# Designing a minibinder against a nuclear transport factor 2 family protein

The target is a nuclear transport factor 2 family protein from Eubacteriales, possibly a single domain of it.

Target sequence: MPEPEVIRVLKRHGNAMGSMDPDFIAADYAEDAVVLCNLVDKPAVGRAEIRDMIAEILKMNVINFSEDPDAPEEDKEVAQDIAAGEYALHIFENRGAGMKGIETYCVRNDKIVFESAVITIL

Its site combines hydrophobic side chains from loops, a helix and strands with nearby charged residues. The binder, 89 residues long, meets it mainly through helix 4, with help from helix 1.

Starting binder: GEEKLREKMYEVAAMFLEDAGASLEELNEIFENVDDLEEIAEKLRDLFEKELAKAPEKKRPLLEFQSAAFIFNSKKAIRKLKKEKKKAQ

Structure prediction before any mutation:
């Protein structure tokens, strides 16, 4: 079964996060995309604001979404994706980083058009 | 190597604490008295948790994320360093 577009784009986005480059990461978003995230107190509307939000989140340190092959098994990320059309729910727990999250994405025309995220420190 | 990672951990931790308006005294005590990088990372986690409890509520989610990411990345770098040292033997 071919992989849904939304899942393919999310995988590309995870790899882009590893670059630590806010411009490269923000390129995954549509020009008029919207991001809602509990880590910041205002929504990011449009690619430029999304880029700035990413830069602030990554300012002092970055979450590398790629796995750490040297982590103990209990510290490795566990993730689940549930896709429905243009939408995907991404649930993850990263015990090594002491965090978990629930993210919902909408993807159209090879770009993220909407993201909501709730990140919780364990 | 190990000394460069130690310096980086100090620099970033100091920057975080200064941005949070915190004293560097406890940070300096940790780095003066602890040699093991993994133990340093754990003590930094405890120190950051204490200082984050003083942060304004609106800023706390971002600061908690940044500190957690720093600790995670530090531990990842320590594991990589240990693996590289073992291969060089």
């Amino acid at each position: 079964m071919p992989e849904p577009e939304v899942i393919r784009v999310l995988k590309r986005h995870g790899n882009a996060m590893g670059s630590m480059d806010p411009d490269f990461i923000a390129a995954d978003y549509a020009e008029d995309a919207v991001v809602l995230c509990n880590l910041v107190d205002k929504p990011a509307v449009g690619r430029a604001e999304i880029r700035d939000m990413i830069a602030e989140i990554l300012k002092m340190n970055v979450i590398n979404f790629s796995e750490d092959p040297d982590a103990p098994e209990e510290d490795k990320e566990v993730a689940q994706d549930i896709a429905a059309g243009e939408y995907a729910l991404h649930i993850f727990e990263n015990r090594g980083a002491g965090m978990k999250g629930i993210e919902t994405y909408c993807v159209r025309n090879d770009k993220i058009v909407f993201e909501s995220a709730v990140i919780t420190i364990l | 190597g190990e000394e460069k990672l130690r310096e980086k951990m100090y620099e970033v931790a100091a920057m975080f604490l200064e941005d949070a308006g915190a004293s560097l005294e406890e940070l300096n005590e940790i780095f003066e008295n602890v040699d093991d990088l993994e133990e340093i990372a754990e003590k930094l986690r405890d120190l950051f948790e204490k200082e984050l409890a003083k942060a304004p509520e609106k800023k706390r989610p971002l600061l908690e994320f940044q500190s957690a990411a720093f600790i995670f990345n530090s531990k990842k770098a320590i594991r990589k360093l240990k693996k590289e040292k073992k291969k060089a033997q």

Every structure and outcome here is computed, and no affinity is measured. Each step makes one or more substitutions in the parent sequence, the best design up to that point. Substitutions always refer to the binder.

## Step 1

What does Q66N, in helix 4, do to the interface?

Prediction: The modelled interface deteriorates. Binder Q66 forms a hydrogen bond to the backbone of target E56, whereas the variant has no reliable placement. Asparagine keeps the amide but is one carbon shorter, so it may not reach.

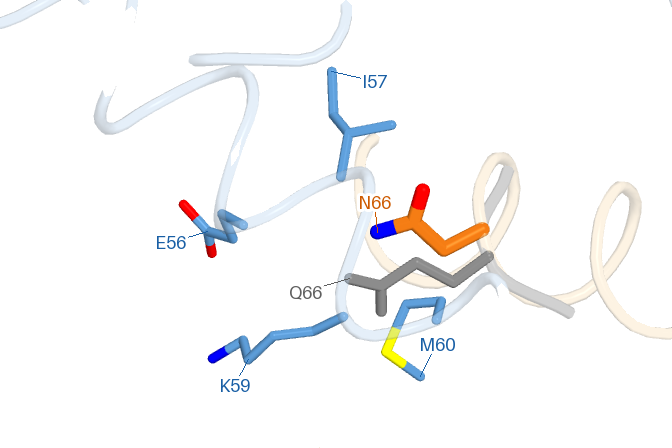
Q66N near target E56, I57, K59 and M60, with the old side chain gray, the new one orange and target residues blue. In every panel, a dashed line is a polar contact in that particular model; only those that persist from model to model count as bonds in the text.

## Step 2

How do L62P and F70Y, both in helix 4, fare together?

Prediction: The pair scores below the parent sequence, and its docking is uncertain. Binder L62 lies against target E56 and I57, while F70 has no consistent partner. Helix disruption by proline is the likelier cause, though neither substitution is isolated.

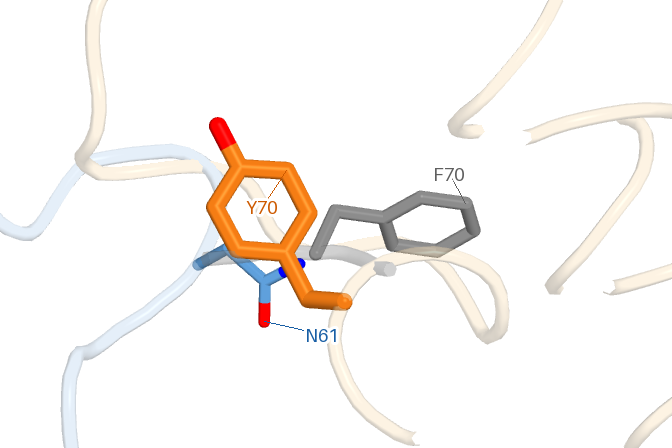
F70Y near target N61, with the variant overlaid on the parent pose.

## Step 3

What follows from F65S in helix 4?

Prediction: The modelled interface deteriorates sharply. Binder F65 rests on target L39, I57, M99 and I119, and with serine no dependable pose emerges. A small polar side chain probably leaves this hydrophobic patch unfilled.

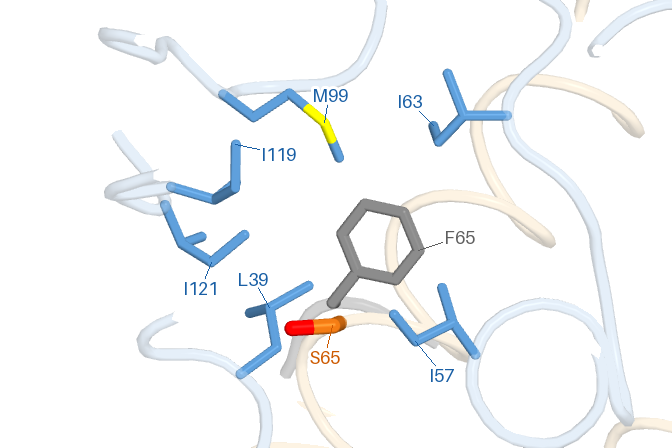
F65S overlaid on the parent pose, among target L39, I57, M99 and I119.

## Step 4

How does A69M, in helix 4, compare?

Prediction: The modelled interface improves, and A69M is carried forward. Alanine only grazes target N61, but methionine reaches target M99, plausibly extending the hydrophobic contact. Binder F72 also gains contacts with target D75 and N94, and binder R79 with target P72.

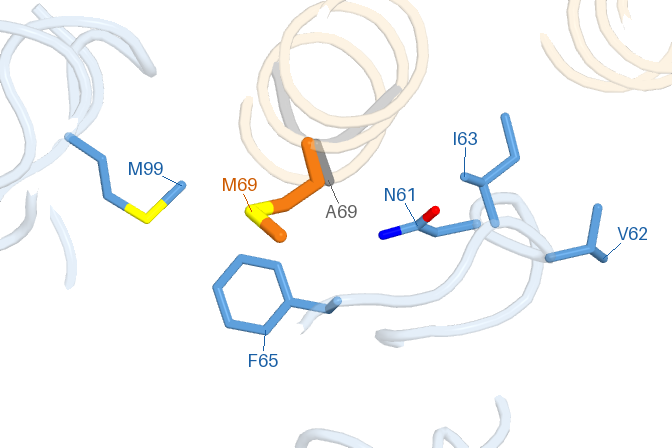
A69M with target N61, I63 and M99.

## Step 5

What is the effect of E64V in helix 4?

Prediction: It scores far below the parent sequence. Binder E64 leans on target I121, presumably through its methylene groups, and the variant cannot be placed with confidence. Valine is hydrophobic, but it may be too short here, and its branching suits helices poorly.

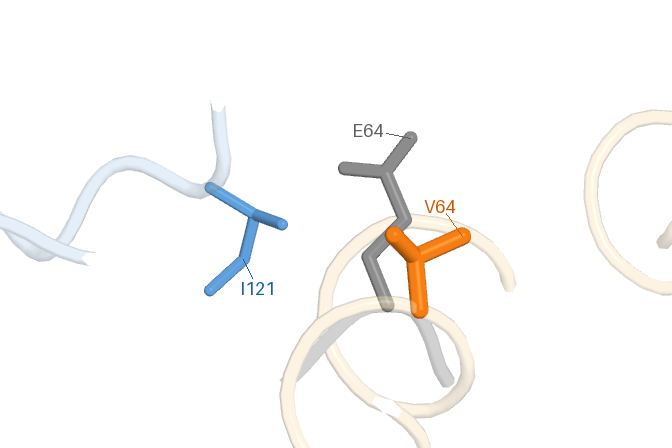
E64V beside target I121, overlaid on the parent pose.

## Step 6

What happens with D19E in helix 1?

Prediction: D19E scores above the parent sequence and is kept. Both acids form a salt bridge with target K59, but glutamate also touches target M60. Its extra carbon seems to add packing while preserving the charge pair, although binder R79 loses a contact with target A71.

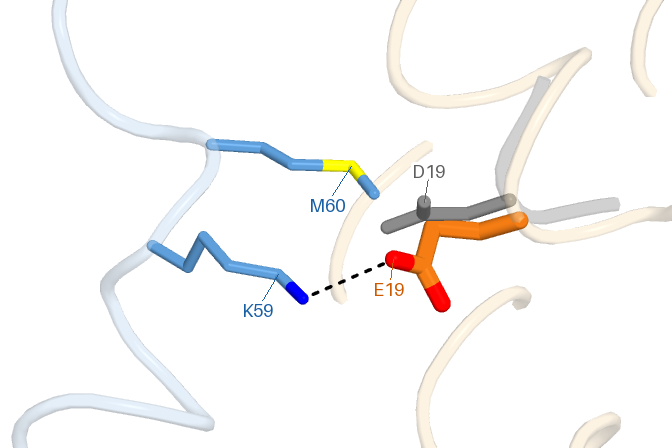
D19E with target K59 and M60.

## Step 7

How does helix 4 respond to E64L with Q66K?

Prediction: The modelled interface deteriorates. Leucine retains the contact with target I121. Lysine still touches target M60 and trades the backbone hydrogen bond to target E56 for a salt bridge.

Binder L5 and K8 gain target V62, and binder F65 gains I121. However, binder M15 and E19 lose target M60, and E19 loses its salt bridge to K59. These losses may outweigh the gains, but cannot be assigned to either substitution.

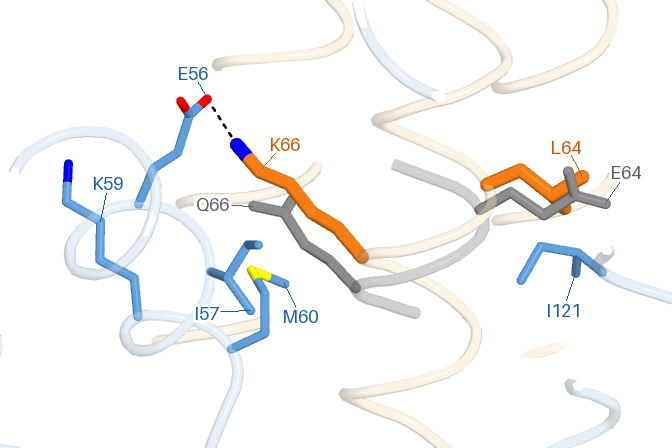
Q66K and E64L with target E56, K59, M60 and I121.

## Step 8

What comes of K8Y in helix 1, combined with F70N and F72M in helix 4?

Prediction: The variant falls far below the parent sequence and finds no trustworthy pose. In the parent, binder K8 skims target I63, F70 rests on it, and F72 covers target D75, G96 and A97. Removing two interface rings may be costly, though K8Y could contribute too.

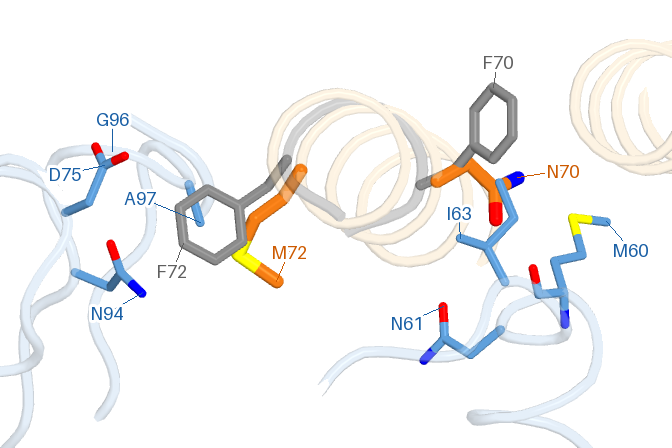
F72M and F70N overlaid on the parent pose, near target I63, D75, G96 and A97.

## Step 9

How does Q66N fare now that the parent sequence carries A69M and D19E?

Prediction: The modelled interface deteriorates severely. Glutamine bonds to the target E56 backbone and lies against M60, while asparagine only brushes target E56, I57, K59 and M60. Binder V12 and E19 also lose M60, suggesting that the shorter side chain loosens the surrounding packing in this background.

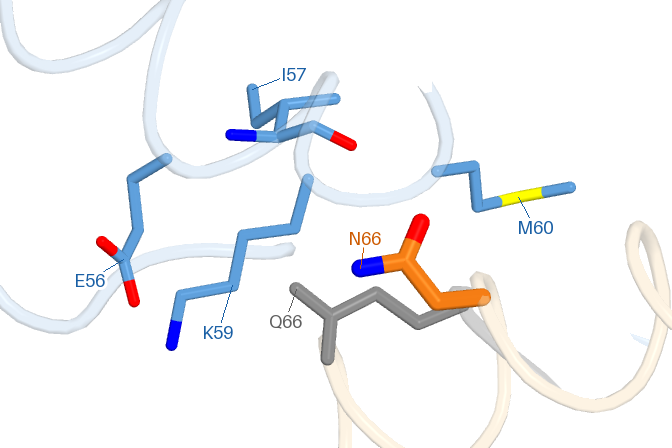
Q66N with target E56, I57, K59 and M60.

## Step 10

What do L62M, F65Y and A68Q do together in helix 4?

Prediction: The variant scores about level with the parent sequence, which stays. Tyrosine keeps all four target partners of phenylalanine. Methionine holds target E56 and I57 but gives up L39, while glutamine meets target M99 and I121 more fully than alanine does. Preserving the ring and the hydrophobic bulk appears tolerable, although small effects may cancel.

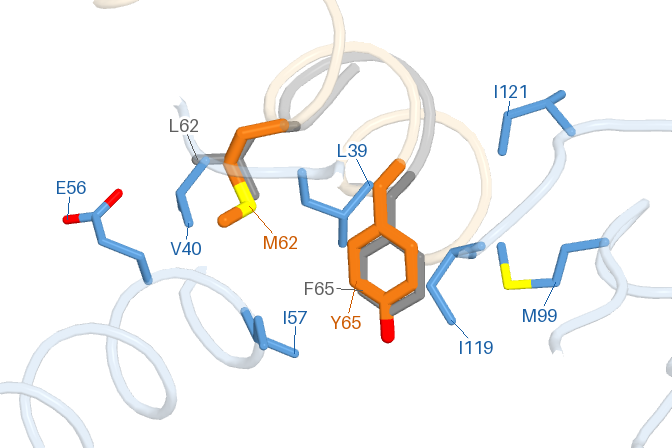
F65Y and L62M with target L39, E56, I57, M99 and I119.

## Step 11

What does K80I, late in helix 4, bring about?

Prediction: It scores far below the parent sequence. Binder K80 only just reaches target S66, yet the variant's placement becomes uncertain. So light a contact does not explain the result, though isoleucine may suit this polar, acidic loop poorly.

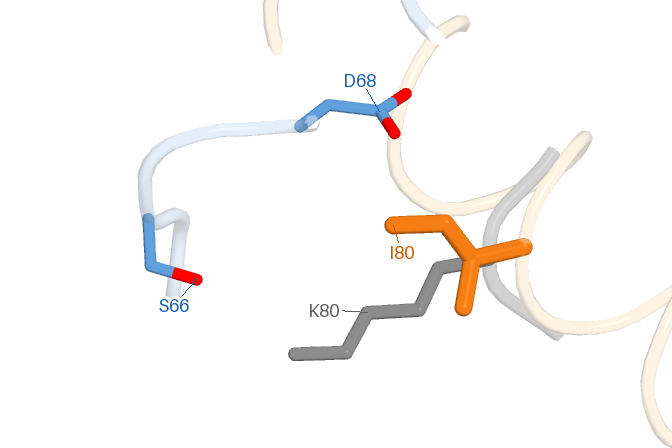
K80I near target S66 and D68, overlaid on the parent pose.

## Step 12

How does F16L in helix 1 combine with P61A and M69A in helix 4?

Prediction: The modelled interface rates about the same, and the parent sequence is retained. Binder L16 and A61 preserve the contacts with target M60 and L39, respectively, but A69 loses target M99 and only grazes V62, I63 and I121.

The binder shifts: its F65 leaves target I57 and gains I63, T120 and I121, while its V12 and E19 leave target M60. The new arrangement may compensate for the missing methionine.

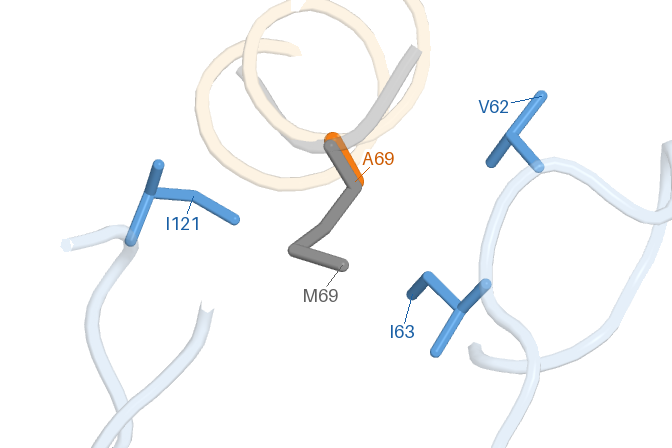
M69A near target V62, I63 and I121, with the old binder overlaid on the new pose.

## Step 13

What results from L62F and E64D in helix 4?

Prediction: The modelled interface deteriorates greatly, leaving no convincing pose. In the parent, binder L62 fits against target L39, E56 and I57, and binder E64 against I121. Phenylalanine may crowd the first spot, or aspartate may fall short of the second.

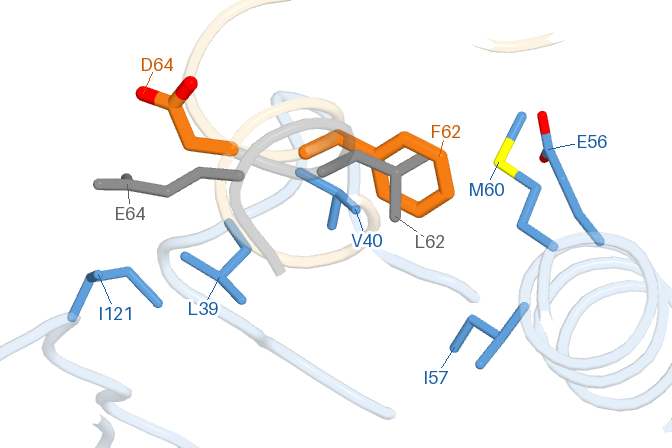
L62F and E64D with target L39, E56, I57 and I121.

## Step 14

What happens when E51A in helix 3 accompanies Q66N?

Prediction: The pair scores above the parent sequence, and both are carried forward. Binder position 51 has no lasting target contact before or after. N66 gives up the hydrogen bond to target E56 but keeps M60, and binder A68 gains contact with target I121.

Q66N alone scores far below this same parent in step 9, so E51A appears to make the difference. The contacts do not show how, though alanine might stabilize the binder's helix.

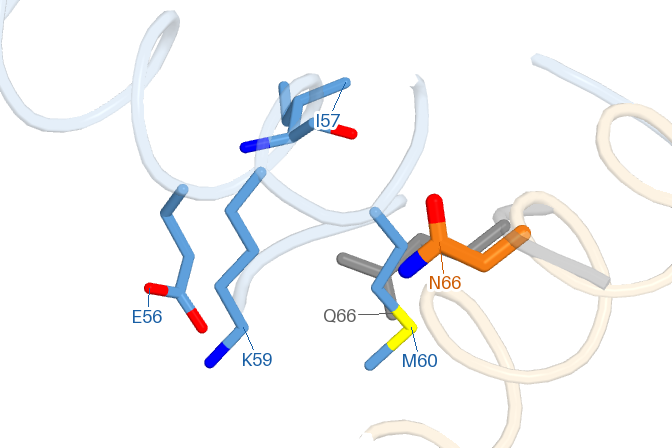
Q66N beside target E56, I57, K59 and M60.

## Step 15

How does K80I fare in the new parent sequence?

Prediction: Again the modelled interface deteriorates sharply. Lysine's faint contact with target S66 gives way to an unresolved pose. The repeat supports a preference for lysine over isoleucine, without establishing the cause.

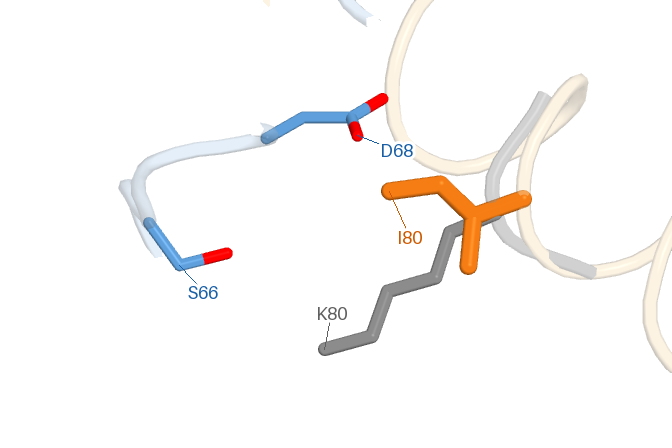
K80I overlaid on the parent pose, beside target S66 and D68.

## Step 16

What is the effect of L62K in helix 4?

Prediction: The variant scores far below the parent sequence and has no reliable docking. Leucine contacts target L39, E56 and I57. Lysine could in principle pair with E56, but bringing its charge against two hydrophobic residues probably costs more.

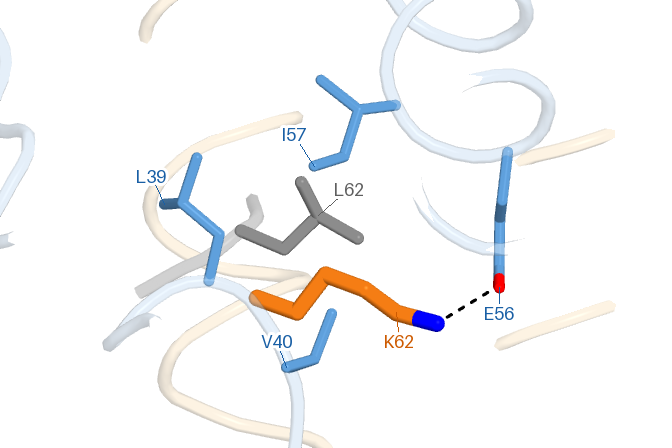
L62K with target L39, V40, E56 and I57.

## Step 17

How do K58N, I71V and K87A, all in helix 4, compare?

Prediction: The modelled interface improves, and all three enter the parent sequence. Binder position 58 exchanges a salt bridge with target D41 for a glancing contact, and positions 71 and 87 have no regular partner before or after. Binder K8 gains contact with target V62. These changes offer no clear explanation, but the D41 salt bridge is evidently dispensable here.

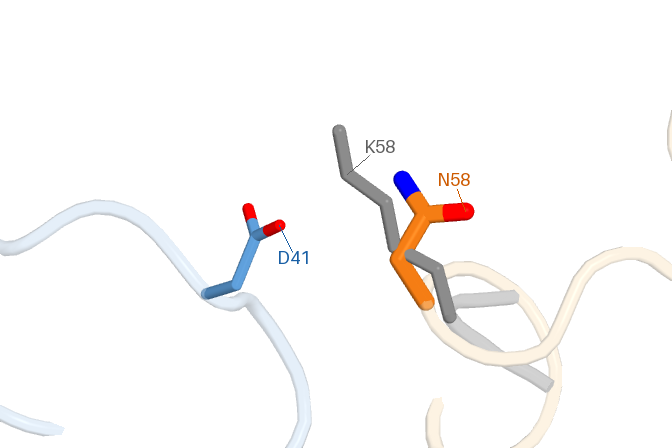
K58N with target D41.

## Step 18

What follows from F72Y and N73P in helix 4?

Prediction: The pair lands far below the parent sequence, with its pose in doubt. In the parent, binder F72 covers target D75, N94, G96 and A97, while binder N73 hydrogen-bonds to target N61 and touches I63 and F65. Proline removes that amide and probably bends the helix, though tyrosine's hydroxyl may also interfere.

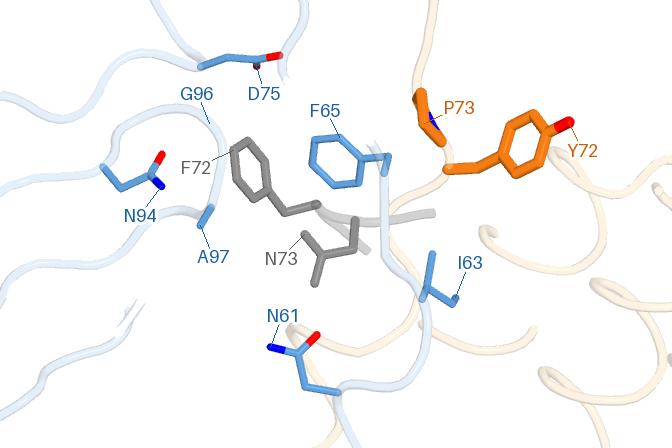
N73P and F72Y overlaid on the parent pose, with target N61, I63, F65, D75 and N94.

## Step 19

What comes of L5M in helix 1 with K76M and A77S in helix 4?

Prediction: The modelled interface deteriorates despite added contacts. Binder M5 keeps target I63, and M76 keeps target F65 and D75. Position 77 goes from skimming target I63 to bonding with the N64 backbone. Binder E11 and V12 gain target V62, and binder F72 gains target F65. Losing a positive charge beside target D75 may matter, but no substitution is isolated.

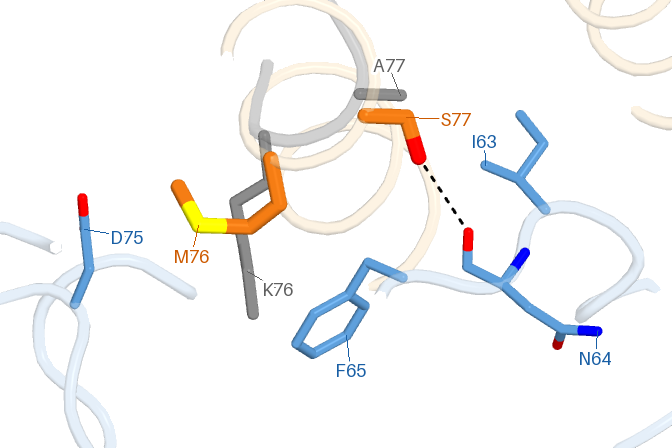
K76M and A77S with target I63, N64, F65 and D75.

## The resulting design

The best design is that of step 17, carrying D19E, E51A, K58N, Q66N, A69M, I71V and K87A. It scores far above the start, and its interface is predicted with confidence.

Final binder: GEEKLREKMYEVAAMFLEEAGASLEELNEIFENVDDLEEIAEKLRDLFEKALAKAPENKRPLLEFNSAMFVFNSKKAIRKLKKEKKAAQ

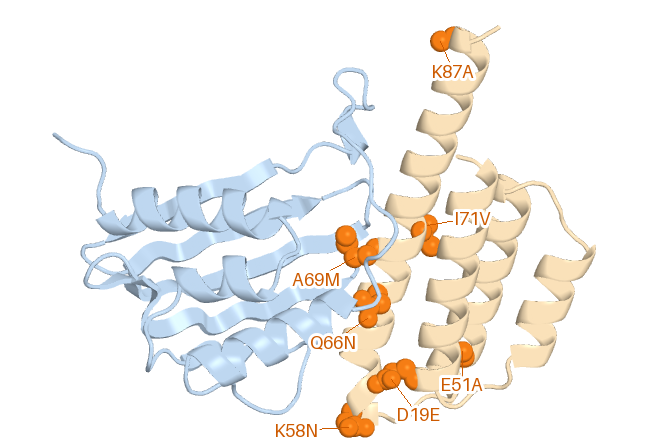
The final complex, with the target pale blue, the binder pale orange and side chains that differ from the start as orange spheres.

## What this target wants

The predictions favor a hydrophobic center on binder helix 4. Position 65 suits an aromatic ring against target L39, I57, M99 and I119. Beside it they favor leucine at 62, with methionine tolerated in combination, and methionine at 69, reaching target M99. The best design also keeps binder E64 on target I121, F70 on I63, F72 over G96 and A97, and N73 bonded to N61.

On helix 1, binder V12, M15, F16 and E19 surround target M60, and glutamate at 19 is favored over aspartate beside target K59. Late in helix 4, the final model has polar partners for the target's loop and nearby acids: binder R79 with target D75, K80 with S66, and K83 with D68 and D70. Of these, only position 80 is tested.

The predictions disfavor serine at 65, lysine at 62, valine at 64 and isoleucine at 80. Both variants that add proline to helix 4 also score lower, though each carries a second substitution. Asparagine at 66 is favored only alongside E51A, so a substitution needs judging in the sequence that carries it.